# Nanobody substitutions at a helical surface of ribosomal protein L7Ae

The target was ribosomal protein L7Ae from Lachnospiraceae, a member of a family of RNA-binding proteins.

Target sequence: MQNRTISMIGIAAKAGKVVSGEFSTEKAIKEFKAYLVIVAKDASDNTKKKFKNSTDFYKVKYVELFDKDELGRCIGKEFRASIAVTDENLANAILKTID

Starting nanobody: QVQLVESGGGLVQAGGSLRLSCTASGRPFSLEVTAWFRQAPGKEREFLATVLFDGGETYYMDSVKGRFTISRDKGKNTVYLQMDSLKPEDTAVYYCTAVKNSYVRFFYWGQGTQVTVSS

Predicted structure:
């Protein structure tokens, strides 16, 4: 399950359908381009609160999953506290691997 | 290193069918997730379908659901895309991608295969 989720996020990143970083993630949420936001479990409480509130308001799916190292590696980067998936079909595919 | 080779593209009449194959070769390896994408001229690359190699679960884009079927053969390290009821708007270069993860994640793309659907 965990490996499948990581691999699907990677596919989404290769497709150009992932943005990362606090600014880009929030921008995608507010512009209605985000269909799934993933925040690392070891992200700060402020970061988690910010994105949980933003995603609740804009009706975007929010999950806390992986640590910052794993999340960065999923998308070919070092450390990332947050990502947004910007394609609905890919977001749904990722969500199905989480349960 | 893993290499992906697509095959099965070609020219087909509207309403016809094609079966695309994508075979992975290389050292001992098991695919974890495979997917098909396509890119029509002047458009962005579009996700179509994926299959999870371990459990065989599939996911489809709505525009191809019911017409396209993704499947895999673990013994041959091969993923297939059966395309039925083809339309001219399905004309594109079709690409497969795969993730192999024994201990280190690798992402791989094929070179693509052209599918042309005549009206």
């Amino acid at each position: 399950m965990q490996n499948r989720t990581i691999s699907m996020i990677g596919i989404a990143a290769k497709a150009g359908k992932v943005v990362s970083g606090e600014f880009s993630t929030e921008k995608a949420i507010k512009e209605f381009k985000a269909y799934l936001v993933i925040v690392a479990k070891d992200a700060s409480d402020n970061t988690k609160k910010k994105f949980k509130n933003s995603t609740d308001f804009y009706k975007v799916k929010y999950v806390e999953l992986f640590d910052k190292d794993e999340l960065g590696r999923c998308i070919g980067k070092e450390f990332r506290a947050s990502i947004a998936v910007t394609d609905e079909n890919l977001a749904n595919a990722i969500l199905k691997t989480i349960d | 290193q893993v290499q992906l080779v697509e095959s099965g593209g070609g020219l087909v009449q509207a309403g016809g069918s094609l079966r695309l194959s994508c075979t992975a070769s290389g050292r001992p390896f098991s695919l974890e997730v495979t997917a098909w994408f396509r890119q029509a001229p002047g458009k962005e690359r579009e996700f179509l379908a994926t299959v999870l190699f371990d459990g065989g679960e599939t996911y489809y884009m709505d525009s191809v659901k019911g017409r396209f079927t993704i499947s895999r053969d673990k013994g041959k390290n091969t993923v297939y895309l059966q395309m039925d009821s083809l339309k001219p708007e399905d004309t594109a270069v079709y690409y497969c991608t795969a993730v192999k993860n024994s201990y280190v994640r690798f992402f791989y793309w094929g070179q693509g295969t052209q599918v042309t659907v005549s009206s």

The site was largely helical, comprising the target's N-terminal helix from N3 to A15, a patch around R73 and C74, and a helix bearing N89, L90 and A93. Residues are numbered sequentially along each chain rather than by an antibody scheme.

All structures and binding outcomes here were computed, and none was measured. Each mutant was compared with its parent, the best design up to that point. The starting nanobody could not be placed reliably on the target.

## E32P+T50V+Y59R

The E32P+T50V+Y59R mutant was predicted to bind the target less well than the parent and was discarded. It changed CDR1 and CDR2 together, and with neither design reliably positioned, contacts could not explain the result.

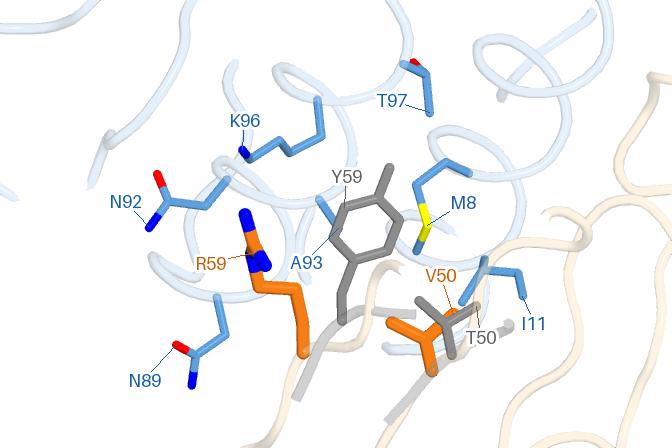
T50V and Y59R near target M8, I11, A93 and K96, with old side chains gray, new ones orange and target residues blue. Dashes in these pictures mark polar contacts in a single prediction; the text goes by what most predictions agree on, which may be fewer bonds.

## L52S

For predicted binding, L52S was detrimental. A small polar side chain replaced a hydrophobic one in CDR2, and the binding orientation remained uncertain. Leucine was retained.

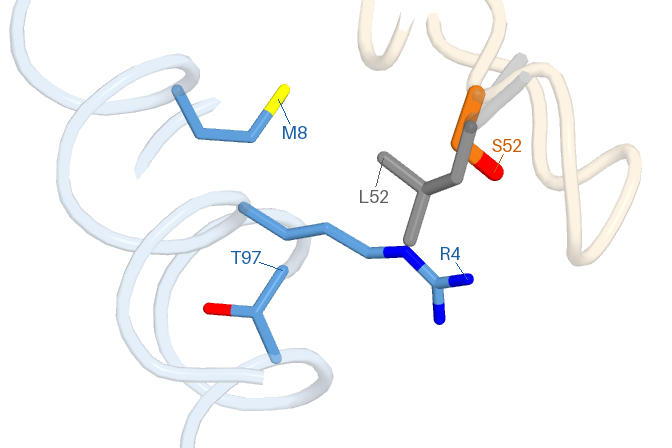
L52S with target R4, M8 and T97.

## L52F

Carrying L52F, the nanobody formed a stronger modelled interaction and became the parent. The complex now had a defined arrangement, with F52 against target R4, M8 and T97. Given the result with serine, this suggested that a large nonpolar face suited the methionine and the aliphatic stem of the arginine.

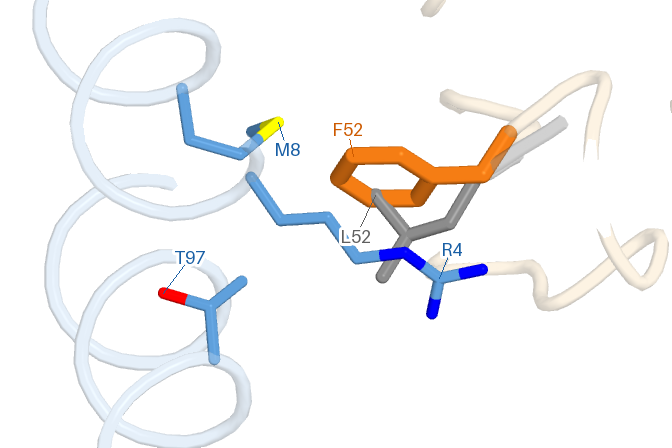
L52F with target R4, M8 and T97.

## G55T+R105L

G55T+R105L gave a gain in predicted affinity and was carried forward. In CDR3, R105 had hydrogen-bonded to target N3 and touched I6, whereas L105 lay against target I6 and C74, a plausible hydrophobic match. Position 55 in CDR2 only grazed target R4 before and after.

Elsewhere, binder D54 gained a salt bridge to target R4, while E44 lost one to target K17. Binder F47 replaced A35 and F37 on target I11, and F37 reached target K14. Neither substitution was tested alone.

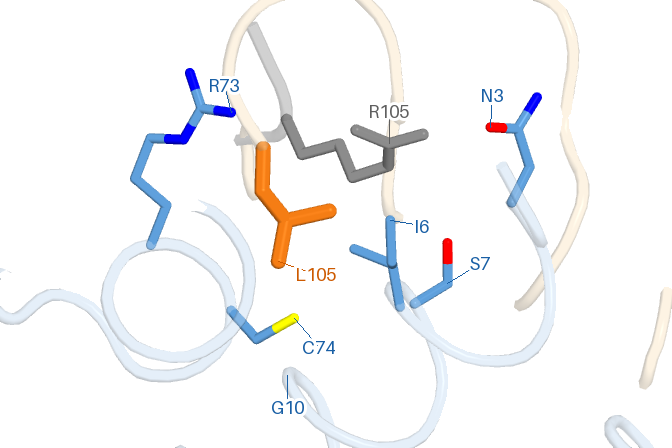
R105L with target N3, I6, R73 and C74.

## D54E+Y59S

The D54E+Y59S mutant was a poorer predicted binder than the parent and was dropped. E54 kept the negative charge but not the salt bridge to target R4. S59 still touched target A93 but lost the tyrosine's contact with target K96. The nanobody also shifted, reversing much of the preceding framework rearrangement, so the cause could not be localized.

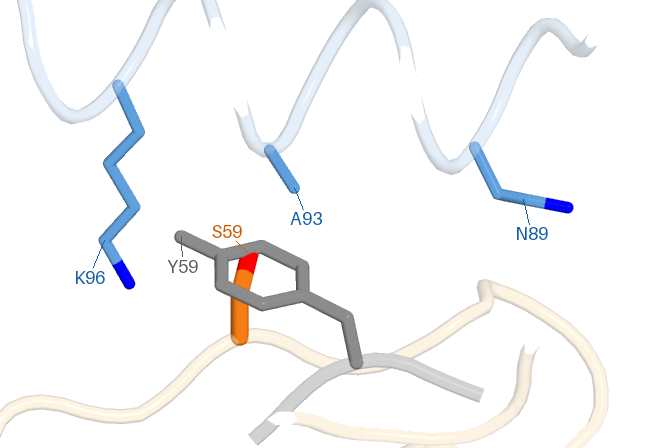
Y59S with target N89, A93 and K96.

## E32H+N101L

E32H+N101L was about neutral for computed binding, and the parent stayed. In CDR1, H32 gave up the glutamate's hydrogen bond to target S7 and its contact with N3. In CDR3, N101 had hydrogen-bonded to target N3, including its backbone, and touched I6; L101 merely rested on N3. These hydrogen bonds appeared dispensable, perhaps because water competes well for exposed polar groups.

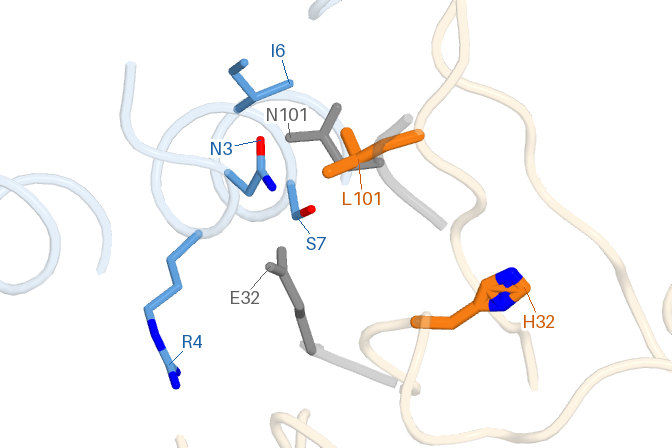
E32H and N101L with target N3, R4, I6 and S7.

## F52Y+V99W

With F52Y+V99W, the modelled interaction was weaker than the parent's, and the pair was rejected. Y52 added a hydrogen bond to the backbone of target R4 and stayed against R4 and M8, but left T97. In CDR3, W99 kept target S7 and traded I11 for G10. Lost nonpolar contact may have outweighed the new bond.

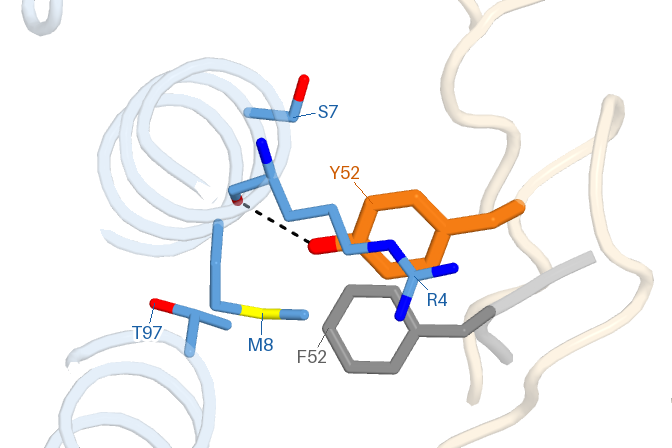
F52Y with target R4, S7, M8 and T97.

## Y59R+Y103F

Y59R+Y103F brought a loss in predicted affinity and was not kept. R59 contacted target A93 and K96 as tyrosine had, and F103 in CDR3 remained only marginally in touch with target R73. The contacts explained little, although placing a positive charge beside target K96 may have been unfavorable.

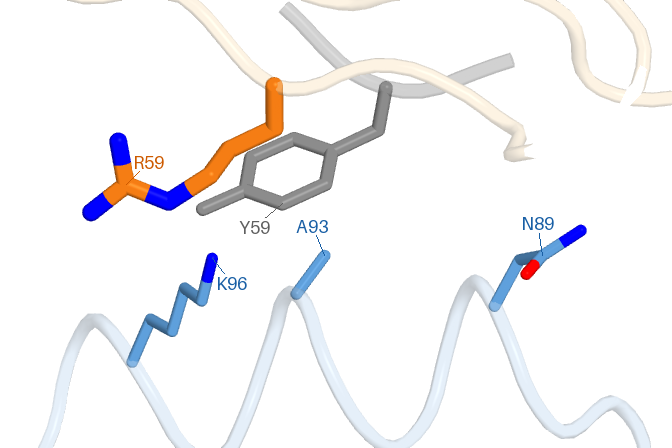
Y59R with target N89, A93 and K96.

## Y59D+L105I

The Y59D+L105I mutant was expected to bind less well than the parent and was set aside. D59 formed a salt bridge with target K96 but left A93, and the β-branched I105 kept target I6 but lost C74. Binder D62 also lost its hydrogen bond to target N89. Charge complementarity evidently did not offset the accompanying changes.

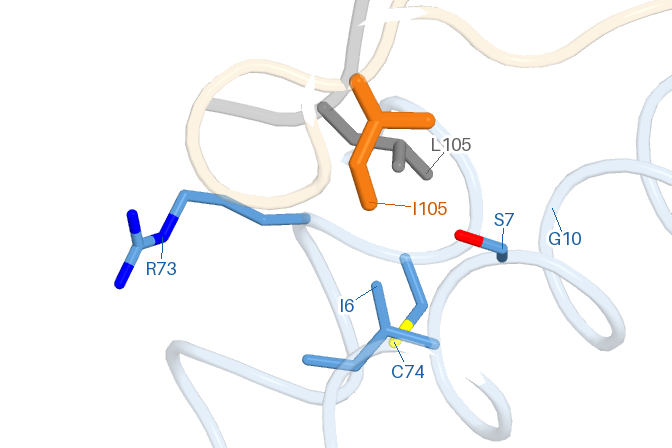
L105I with target I6, R73 and C74.

## V104G

V104G was essentially neutral in predicted binding, leaving the parent unchanged. This CDR3 valine had no persistent contact with the target, and glycine only brushed target R73, so the side chain appeared to contribute little in this parent.

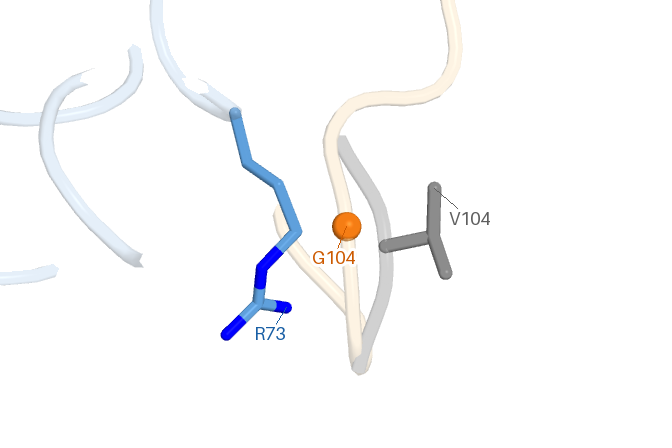
V104G with target R73.

## E57D+N101L

Carrying E57D+N101L, the nanobody roughly matched the parent's modelled interaction and did not replace it. In CDR2, E57 had skimmed target K96, whereas D57 formed a salt bridge with target R4. L101 lay against target N3 and I6 without the asparagine's hydrogen bonds. These changes were either individually minor or cancelled out.

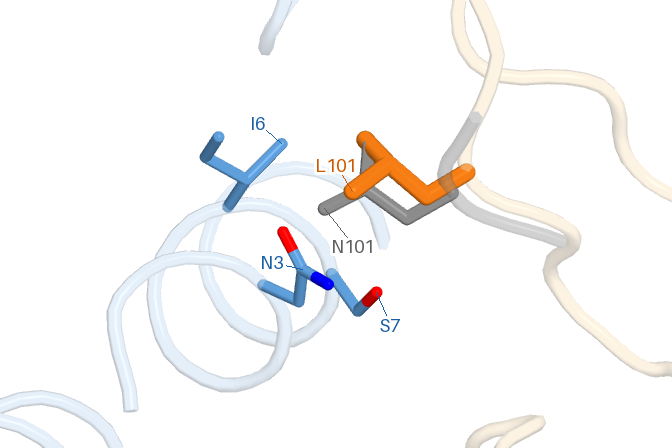
N101L with target N3, I6 and S7.

## Y103G

Y103G produced no clear change in predicted affinity and was not adopted here. The tyrosine had scarcely reached target R73, while glycine hydrogen-bonded to it through the binder backbone. Any benefit may have been balanced by binder E32 leaving target N3 and N101 leaving target I6.

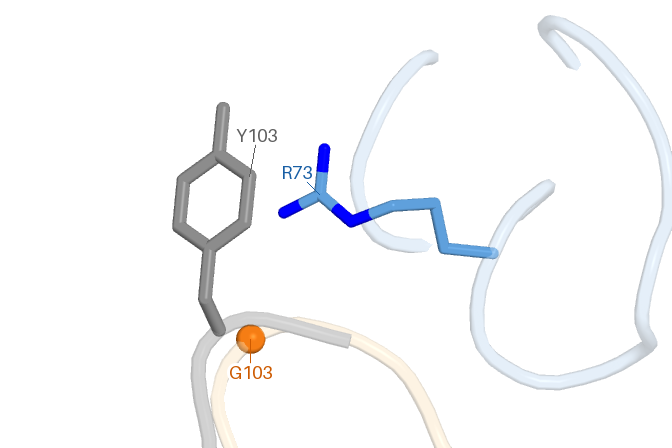
Y103G with target R73.

## Y103T+L105K

The Y103T+L105K mutant was a weaker predicted binder, so the parent was retained. T103 remained peripheral to target R73. K105 lost the leucine's contacts with target I6 and C74 and made no stable replacement, consistent with a nonpolar patch poorly suited to a charged side chain. Binder V33 also left target I11.

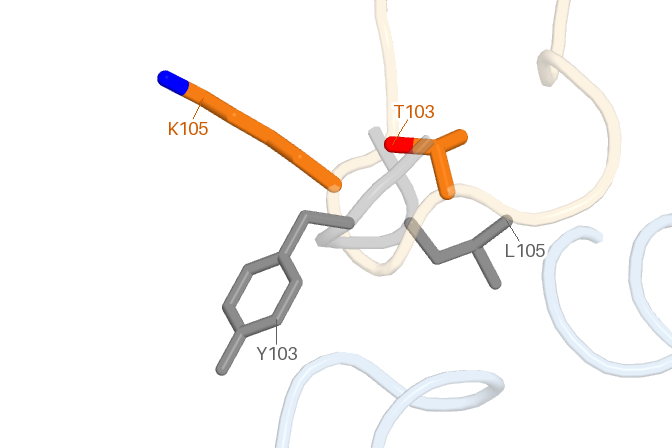
Y103T and L105K, with the old binder laid onto the new pose and no target residue close enough to draw.

## D54E+E57T+F107I

For computed binding, D54E+E57T+F107I was detrimental, and it was discarded. E54 again lacked the salt bridge to target R4, and T57 lost a faint contact with target K96. In CDR3, F107 had covered target G10, I11 and K14, but I107 held none of them. Glycine leaves a flat opening on a helix that an aromatic ring can cover well, although the effect of F107I was not isolated.

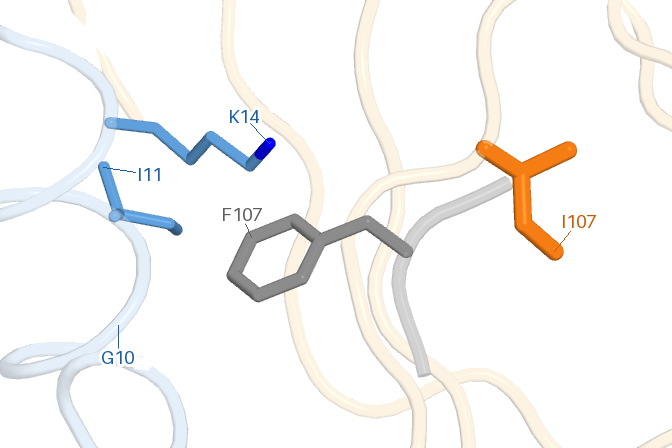
F107I with target G10, I11 and K14.

## D54K+N101G+F107S

With D54K+N101G+F107S, the predicted interaction was weaker than the parent's, and the mutant was dropped. K54 reversed the charge that had paired with target R4 and disengaged. G101 lost target N3 and I6 and only grazed S7, while S107 kept target K14 but not G10 or I11. Any of these losses could have contributed.

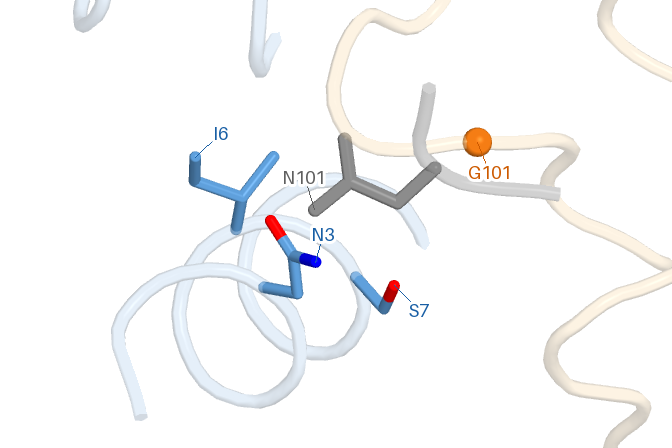
N101G with target N3, I6 and S7.

## F52Y+F107Y

F52Y+F107Y led to a loss in modelled affinity and was rejected. Y52 retained only target R4, leaving M8 and T97. Y107 hydrogen-bonded to the backbone of target C74 and kept G10 and K14, but lost I11. The added hydroxyls may have displaced both rings from their hydrophobic partners.

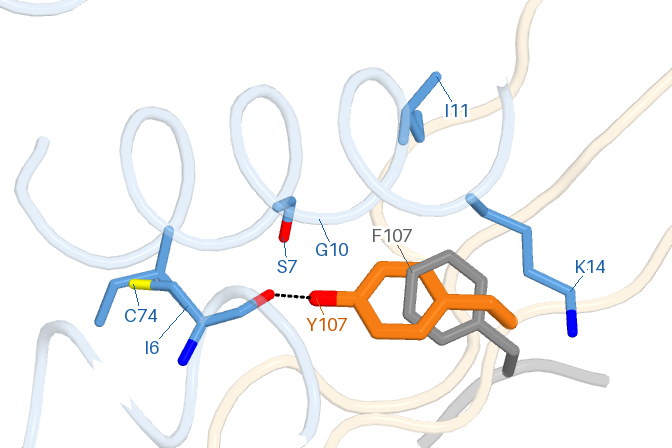
F107Y with target G10, I11, K14 and C74.

## E32L+V33A+Y103G

The E32L+V33A+Y103G mutant was a better predicted binder and became the parent. In CDR1, L32 kept target N3 without the hydrogen bond to S7, and A33 relinquished the valine's contacts with target S7, M8 and I11. G103 again made its backbone hydrogen bond to target R73.

Framework M61 gained target N89 and L90, while binder T50, F52 and V99 lost target M8, T97 and I11, respectively. Because Y103G alone had been neutral, the CDR1 substitutions probably contributed, perhaps by letting the nanobody settle differently. The contacts alone did not account for the gain.

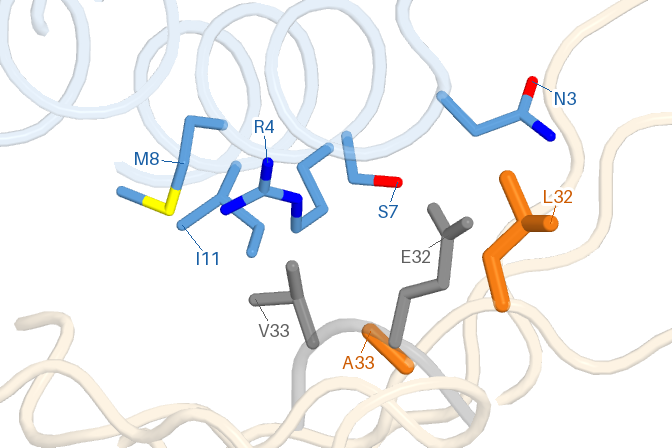
E32L and V33A with target N3, S7, M8 and I11.

## Y59N

Y59N was strongly detrimental to predicted binding, and tyrosine was kept. N59 still touched target A93, but binder F37, F47 and M61 lost target K14, I11 and L90, respectively. New contacts from binder F47, T50 and F52 did not compensate. This isolated substitution suggested that the tyrosine helped seat the neighboring framework, consistent with the poorer predictions for every earlier mutant that replaced it.

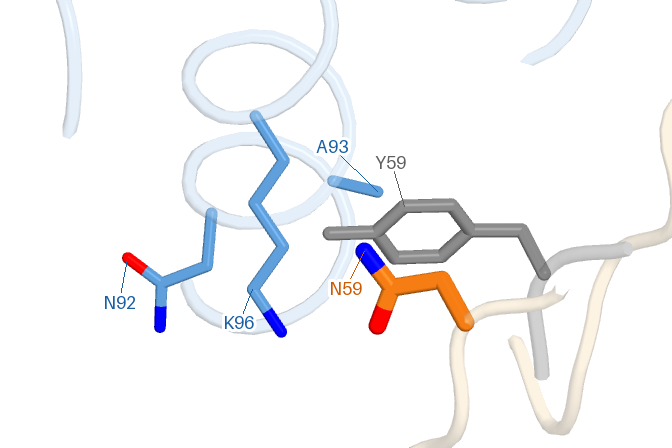
Y59N with target N92, A93 and K96.

## N101W+S102R

Carrying N101W+S102R, the nanobody formed a stronger predicted interaction, and both substitutions were kept. In this parent, N101 only skimmed target N3 and I6, whereas W101 lay against I6 and R73. Binder L105 also gained a backbone-to-backbone hydrogen bond with target R73. Neither serine nor arginine at 102 engaged the target consistently. The indole, broad enough to span both target residues, was the likelier contributor but was not tested alone.

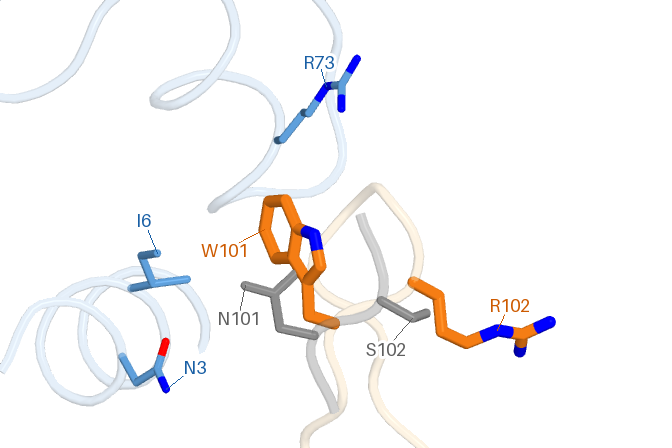
N101W and S102R with target N3, I6 and R73.

## Final design and interface preferences

The best design carried E32L+V33A+L52F+G55T+N101W+S102R+Y103G+R105L. It was predicted to bind far better than the starting nanobody, with a confidently modelled interface.

Final sequence: QVQLVESGGGLVQAGGSLRLSCTASGRPFSLLATAWFRQAPGKEREFLATVFFDTGETYYMDSVKGRFTISRDKGKNTVYLQMDSLKPEDTAVYYCTAVKWRGVLFFYWGQGTQVTVSS

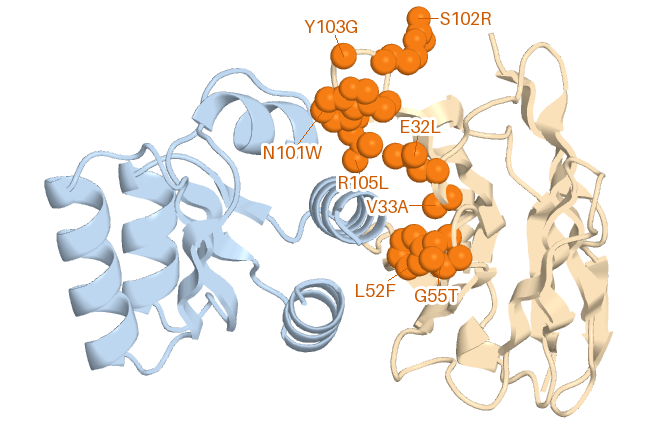
The final complex, with the target pale blue, the binder pale orange and side chains differing from the start shown as orange spheres.

The predictions favored broad nonpolar coverage of the target's N-terminal helix. Binder F52 covered target R4, S7 and M8, and F107 covered target G10, I11 and K14. Around target I6, C74 and R73, they favored leucine at 105 and, less certainly, tryptophan at 101, with backbone hydrogen bonds from G103 and L105 to target R73. Tyrosine was preferred at 59, where it rested on target A93 and hydrogen-bonded to the backbone of target N89. Positions 52 and 59 had the most direct support, from single substitutions.

The framework supplied much of the remaining interface, though it was never varied. Binder F37, F47, M61 and W109 together covered target I11, K14, A15 and L90, and D62 hydrogen-bonded to target N89. Acidic binder residues complemented basic target ones, with E44 pairing with K17 and E57, rather than D54, finally pairing with R4.

The predictions disfavored serine at 52 and replacement of Y59. On the evidence of combined substitutions, they also disfavored tyrosine at 52, lysine or isoleucine at 105, and replacement of D54 or F107. Overall, they favored preserving close aromatic and aliphatic contact over trading it for an extra hydrogen bond or salt bridge.